Scientist: The target is a lipoprotein from Bartonella: MKKIIITTLLLCTAIVTAGCEKTYSVAEFKKDKKLMEEWNAKCGFAGTAKNCENLRLAQLELQKEYEANAEERIKRHNENMRKAKEEFFAEMEAEHKRRQAEIKKLKAEEKAKEQAEREAKERAEQNQNNN

The starting nanobody, numbered sequentially along its chain, is: QVQLVESGGGLVQAGGSLRLSCAASGRTSGVLGMAWFRRAPGKEREFVAAINLVFGLTYYTDSVKGRFTISRDHAKNTVSLQMNSLRPEDTAVYYCAAGKLPSPRPERYGSWGQGTRVTVSA

Modelled complex:
Amino acid sequence: MKKIIITTLLLCTAIVTAGCEKTYSVAEFKKDKKLMEEWNAKCGFAGTAKNCENLRLAQLELQKEYEANAEERIKRHNENMRKAKEEFFAEMEAEHKRRQAEIKKLKAEEKAKEQAEREAKERAEQNQNNN
Amino acid sequence: QVQLVESGGGLVQAGGSLRLSCAASGRTSGVLGMAWFRRAPGKEREFVAAINLVFGLTYYTDSVKGRFTISRDHAKNTVSLQMNSLRPEDTAVYYCAAGKLPSPRPERYGSWGQGTRVTVSA
């Protein structure tokens, strides 16, 4: 008579635990978000299994890494803002130069038009007087 | 330094649903945990749900598991609590809290909202 139904636990010669659950390292938790989520649901705040302890250590290590990178994120943001300001002011200065050039062109055109009209009037007067 | 504003409370019949929201403003860069607590009349404040804002990991007290869902909206800097299958014993003032880490202990949170009242009628 086979005792197949006795236990799947008899197949776990290295670990005597219900269901033969693998113990995951802190590093394995840090690399696998789904694994963290699965065990977080099992552990909550108070879980005492080894995986729960390793999960909490993984969370703490990732948080320390996140906080240590905060200075670099702020530095990158500030540099991006500085570059955007420089580009904005450069564009404003270029537009100002374009406007000033257009004004000078219009003034020169108006001056040339006035001169041509004066010269035409003078030629017309000379033609009448040469008679 | 962190200001929290709750919304979404009200009166609802048993079996109904409500969604609470908590908007955080001010110096939020050190806030990595947010939570909901509640205080029923004549009782001490009790933990309801929490979320880790970096990884999205969530925590619930046993009496609300499967009925309540805490979530975050990165774009609006808000945390929400979806409350389904409400029971009269869920009647309480619900408070949003913010701190360095999610925790079931209210003393671990440095910032609190004013509270929003939830009443569940039989």

Colleague: All structures and binding effects here are predictions from modelled interfaces, not measurements.

Scientist: Binder Y59, in CDR2, hydrogen-bonds to target N40 and lies against N40, G44 and F45. Does Y to R at position 59 weaken or strengthen the grip?

Colleague: It weakens the predicted grip. No reliable pose emerges, but a flexible, charged chain may be a poor replacement for the ring.

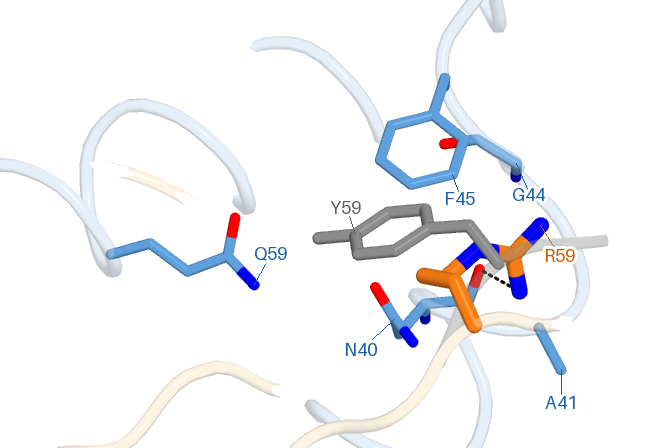
Y to R at position 59, with the old side chain gray, the new one orange, and target residues including N40, G44 and F45 blue. The close-ups each come from a single predicted structure, whose polar contacts are dashed; the discussion ignores those that don't recur across predictions.

Scientist: Binder L57 contacts target M36, E37, N40 and Q59. What does L to I at position 57, with Y to F at position 59, do to the interaction?

Colleague: It loosens the modelled interaction and leaves the pose uncertain. Either the altered branching or the missing hydroxyl could be responsible. The starting design stays.

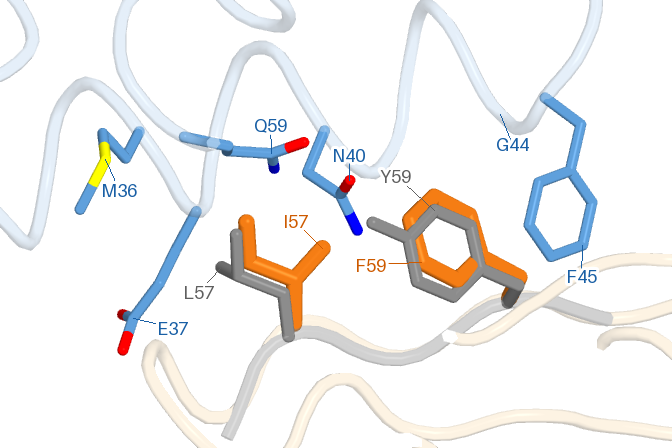
L to I at position 57 and Y to F at position 59, overlaid on the earlier pose near target M36, N40 and F45.

Scientist: Binder L32, in CDR1, meets target Q63, Y66 and E67, while K100, in CDR3, only grazes Q63 and E67. Would L to F at position 32 plus K to R at position 100 hurt the grip?

Colleague: No, they are predicted to improve it, and both carry forward. F32 keeps the same neighbors, and R100 forms a salt bridge with target E67. The broader ring and arginine's longer reach may both help, though this variant cannot separate them.

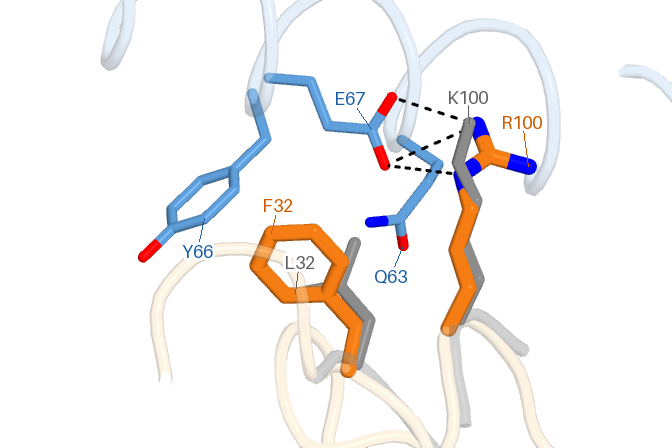
L to F at position 32 and K to R at position 100, with target Q63, Y66 and E67.

Scientist: Binder V54, in CDR2, rests against target Y66. Does V to L at position 54 weaken or strengthen binding?

Colleague: It strengthens predicted binding and joins the best design so far. L54 touches target Q63 as well as Y66, probably because the longer nonpolar chain spans more of that helix.

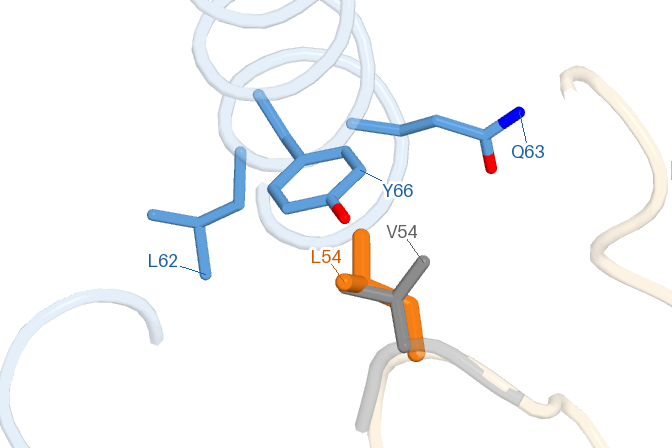
V to L at position 54, with target L62, Q63 and Y66.

Scientist: Binder A50, in CDR2, brushes target F45, and binder R100 pairs with target E67. What do A to R at position 50 and R to F at position 100 do?

Colleague: They loosen the computed interaction greatly, with no dependable pose. Phenylalanine cannot form the salt bridge, and arginine may be too large for alanine's space.

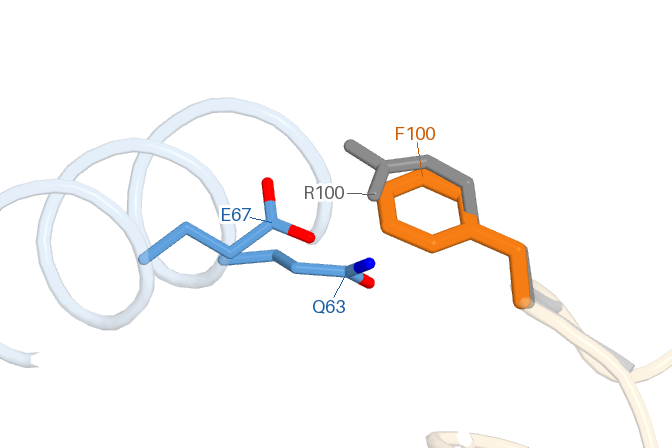
R to F at position 100, overlaid on the earlier pose near target Q63 and E67.

Scientist: Would L to I at position 57 alone hurt, given that leucine's contacts with target M36, E37, N40 and Q59?

Colleague: Yes, predicted binding is much weaker, and the binder cannot be placed with confidence. The two side chains are equal in size and both nonpolar, which suggests that shape matters here.

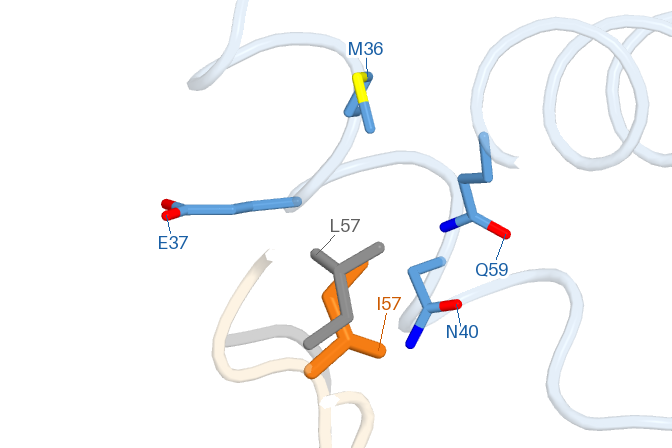
L to I at position 57, with target M36, E37, N40 and Q59.

Scientist: Binder N52, in CDR2, lightly touches target Q59, which binder L57 also contacts. Do N to S at position 52 and L to K at position 57 weaken or strengthen the grip?

Colleague: They sharply weaken the predicted grip, and the pose is unresolved. Putting a charge in leucine's place may be costly, although serine could contribute.

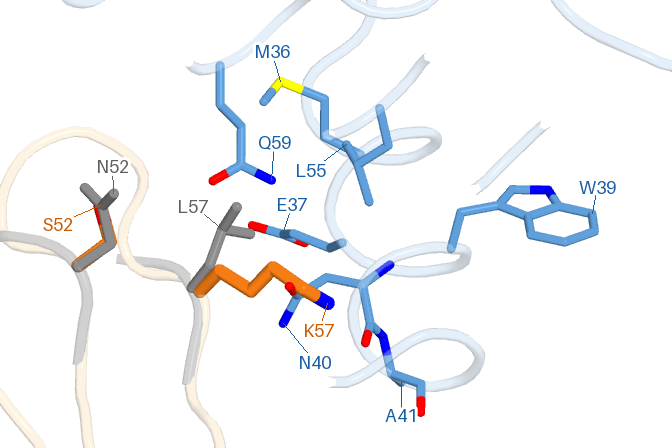
N to S at position 52 and L to K at position 57, overlaid on the earlier pose near target M36, E37, N40 and Q59.

Scientist: Binder F55, in CDR2, sits against target Q59 and L62, and binder Y59 hydrogen-bonds to target N40. What happens with F to Y at position 55 and Y to F at position 59?

Colleague: The modelled interaction becomes much looser. Y55 retains only target L62, while F59 keeps its packing but loses the hydrogen bond. Either loss could matter.

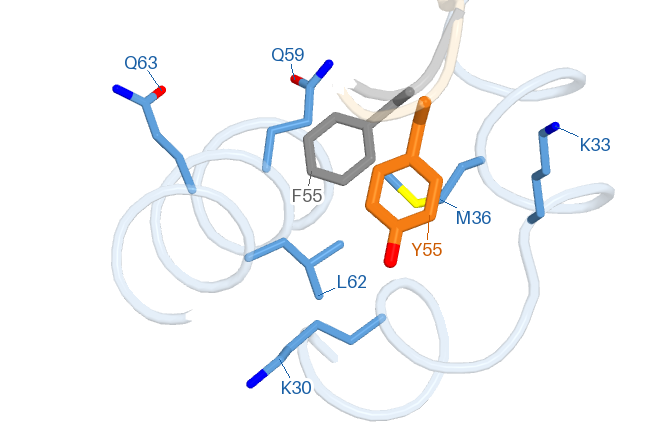
F to Y at position 55, with target M36, Q59 and L62.

Scientist: Binder F32 covers target Q63, Y66 and E67. Would reverting it, F to L at position 32, hurt?

Colleague: Yes, binding is expected to weaken. L32 no longer packs against target E67, though binder L101 settles against target Q63. Since R100 is unchanged, the ring appears to help in its own right, perhaps by covering more of the helix.

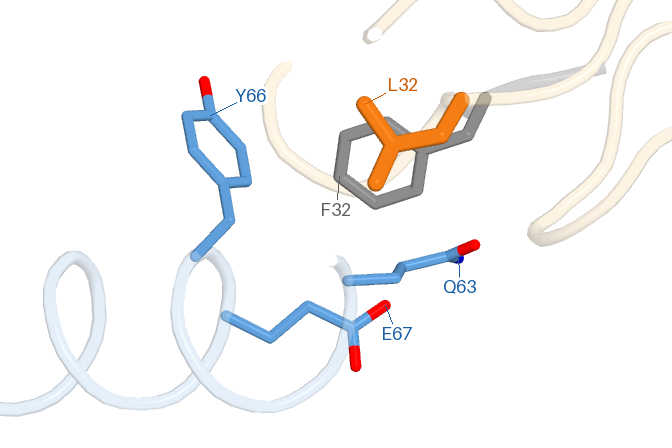
F to L at position 32, with target Q63, Y66 and E67.

Scientist: Take F to L at position 32 again, with L to Y at position 57, beside target M36, E37, N40 and Q59. Is the grip weaker or stronger?

Colleague: Far weaker in the prediction, with no trustworthy pose. The drop exceeds that of the reversion alone, suggesting that tyrosine fits poorly in leucine's space.

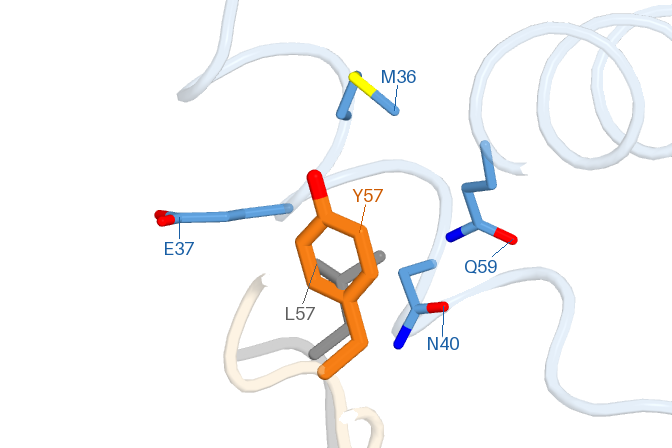
L to Y at position 57, with target M36, E37, N40 and Q59.

Scientist: What about F to Y at position 55, which contacts target Q59 and L62, with Y to N at position 59, which contacts target N40, G44 and F45?

Colleague: The computed interaction loosens. Y55 meets target M36 and L62, while N59 keeps only target F45, so losing the N40 bond may contribute. The contacts do not explain why this pair suffers less than the one containing F59.

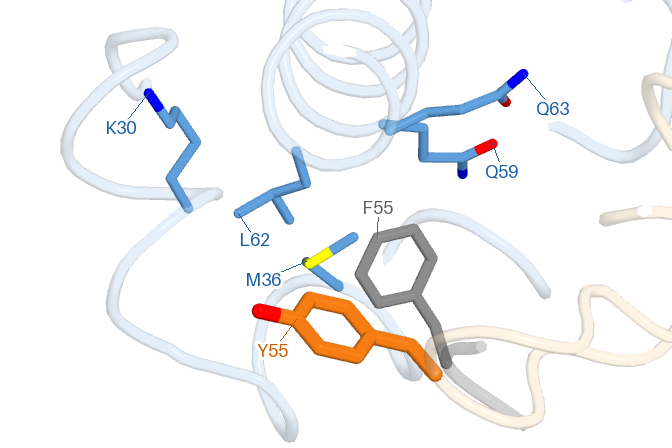
F to Y at position 55, with target M36, Q59, L62 and Q63.

Scientist: Would F to W at position 55 alone hurt, replacing the ring against target Q59 and L62?

Colleague: Yes, it weakens predicted binding, so F55 stays. W55 keeps target L62 but loses Q59, perhaps because the bulkier ring must sit at another angle.

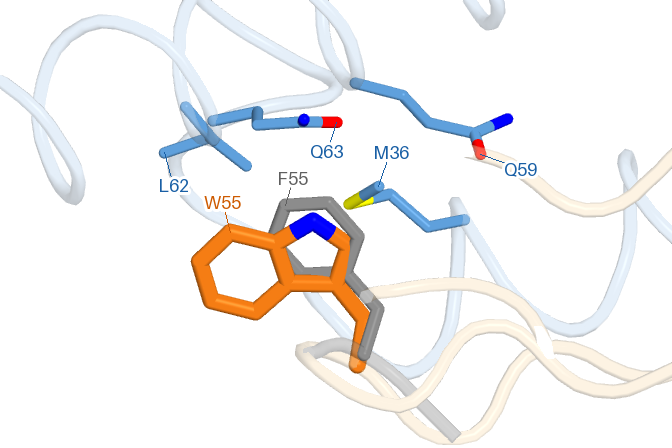
F to W at position 55, with target M36, Q59 and L62.

Scientist: In the best design so far, L101 in CDR3 only skims target Q63. Does L to R at position 101 weaken or strengthen the grip?

Colleague: It strengthens the predicted grip and carries forward. R101 lies against target L60. No salt bridge appears for it, so the gain plausibly comes from packing by its long side chain.

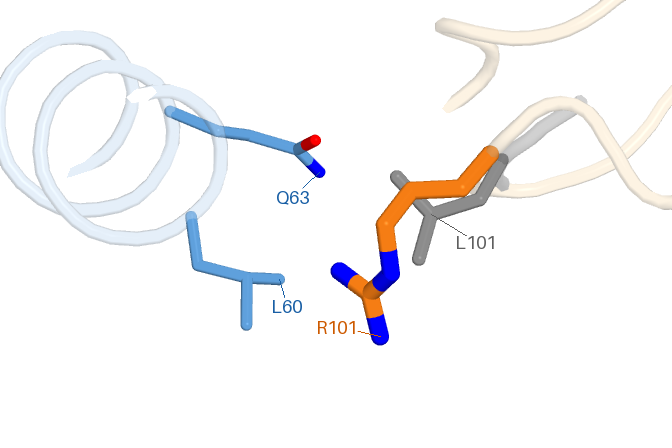
L to R at position 101, with target L60 and Q63.

Scientist: What does F to N at position 32 do, removing the ring from target Q63, Y66 and E67?

Colleague: It loosens the modelled interaction. N32 makes only glancing contact with those residues, and is probably too small and polar to replace the ring.

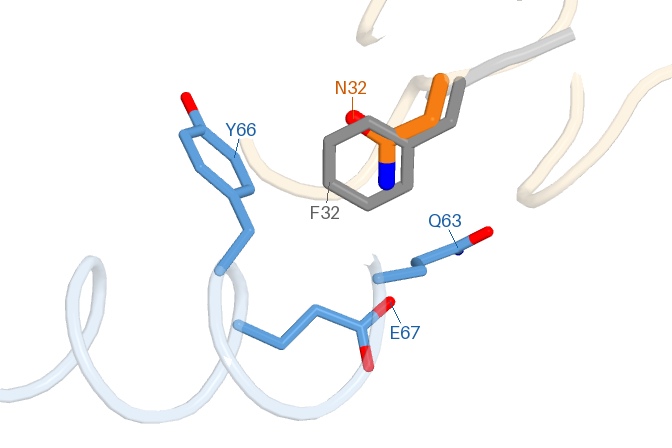
F to N at position 32, with target Q63, Y66 and E67.

Scientist: Binder L54 touches target Q63 and Y66, and binder R101 touches target L60. Would L to F at position 54 with R to N at position 101 hurt?

Colleague: Yes, predicted binding falls steeply. F54 contacts target L62 and Y66, while binder N101 and N52 both gain hydrogen bonds to target Q63. These apparently fail to offset the packing lost at target L60 and Q63, though neither substitution can be blamed alone.

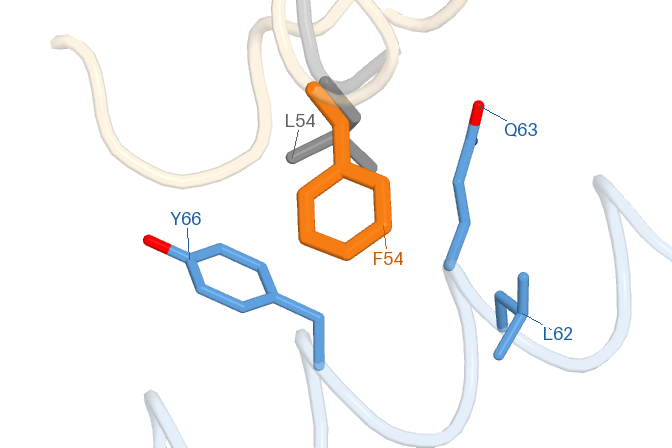
L to F at position 54, with target L62, Q63 and Y66.

Scientist: Binder A50 and, in CDR3, S103 both just reach target F45. Do A to I at position 50 and S to R at position 103 weaken or strengthen the grip?

Colleague: They greatly weaken the predicted grip, leaving no reliable pose. One or both larger side chains may crowd the target's F45 loop.

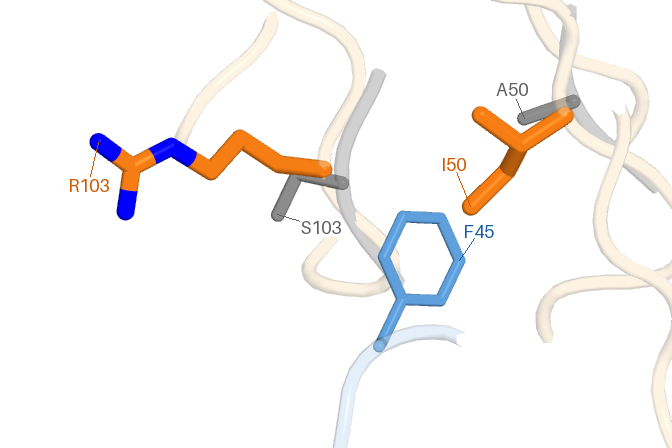
A to I at position 50 and S to R at position 103, overlaid on the earlier pose near target F45.

Scientist: Which design is best overall?

Colleague: The one carrying F32, L54, R100 and R101. It is predicted to bind far better than the start, with moderate confidence in its interface: QVQLVESGGGLVQAGGSLRLSCAASGRTSGVFGMAWFRRAPGKEREFVAAINLLFGLTYYTDSVKGRFTISRDHAKNTVSLQMNSLRPEDTAVYYCAAGRRPSPRPERYGSWGQGTRVTVSA

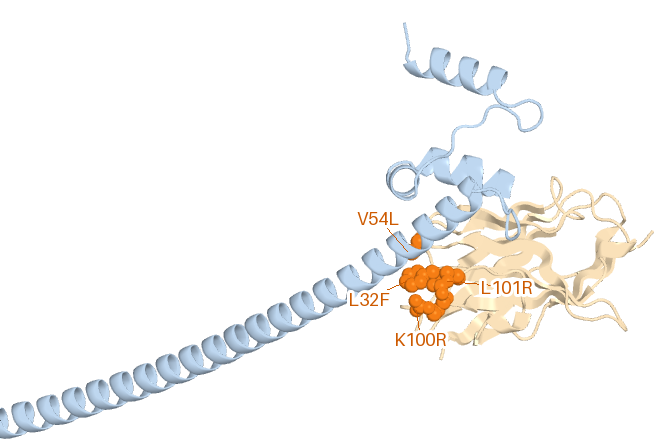
The final complex, with the target pale blue, the binder pale orange and side chains that differ from the start as orange spheres.

Scientist: What does this target want from a binder?

Colleague: Along the target helix from Q59 to E67, the predictions favor broad packing from binder F32, L54 and F55. They also favor arginines at 100 and 101, the first pairing with target E67 and the second reaching target L60.

Near target M36 and N40, they favor leucine at 57 and tyrosine at 59, with binder Y59 and the T58 backbone hydrogen-bonding to N40. Binder F47, Y59, P102 and P104 gather around target F45.

They disfavor smaller residues at 32, tryptophan at 55, arginine at 59 and even a change of branching at 57. Bulk at 50 or 103 also looks risky, though that evidence comes only from paired substitutions.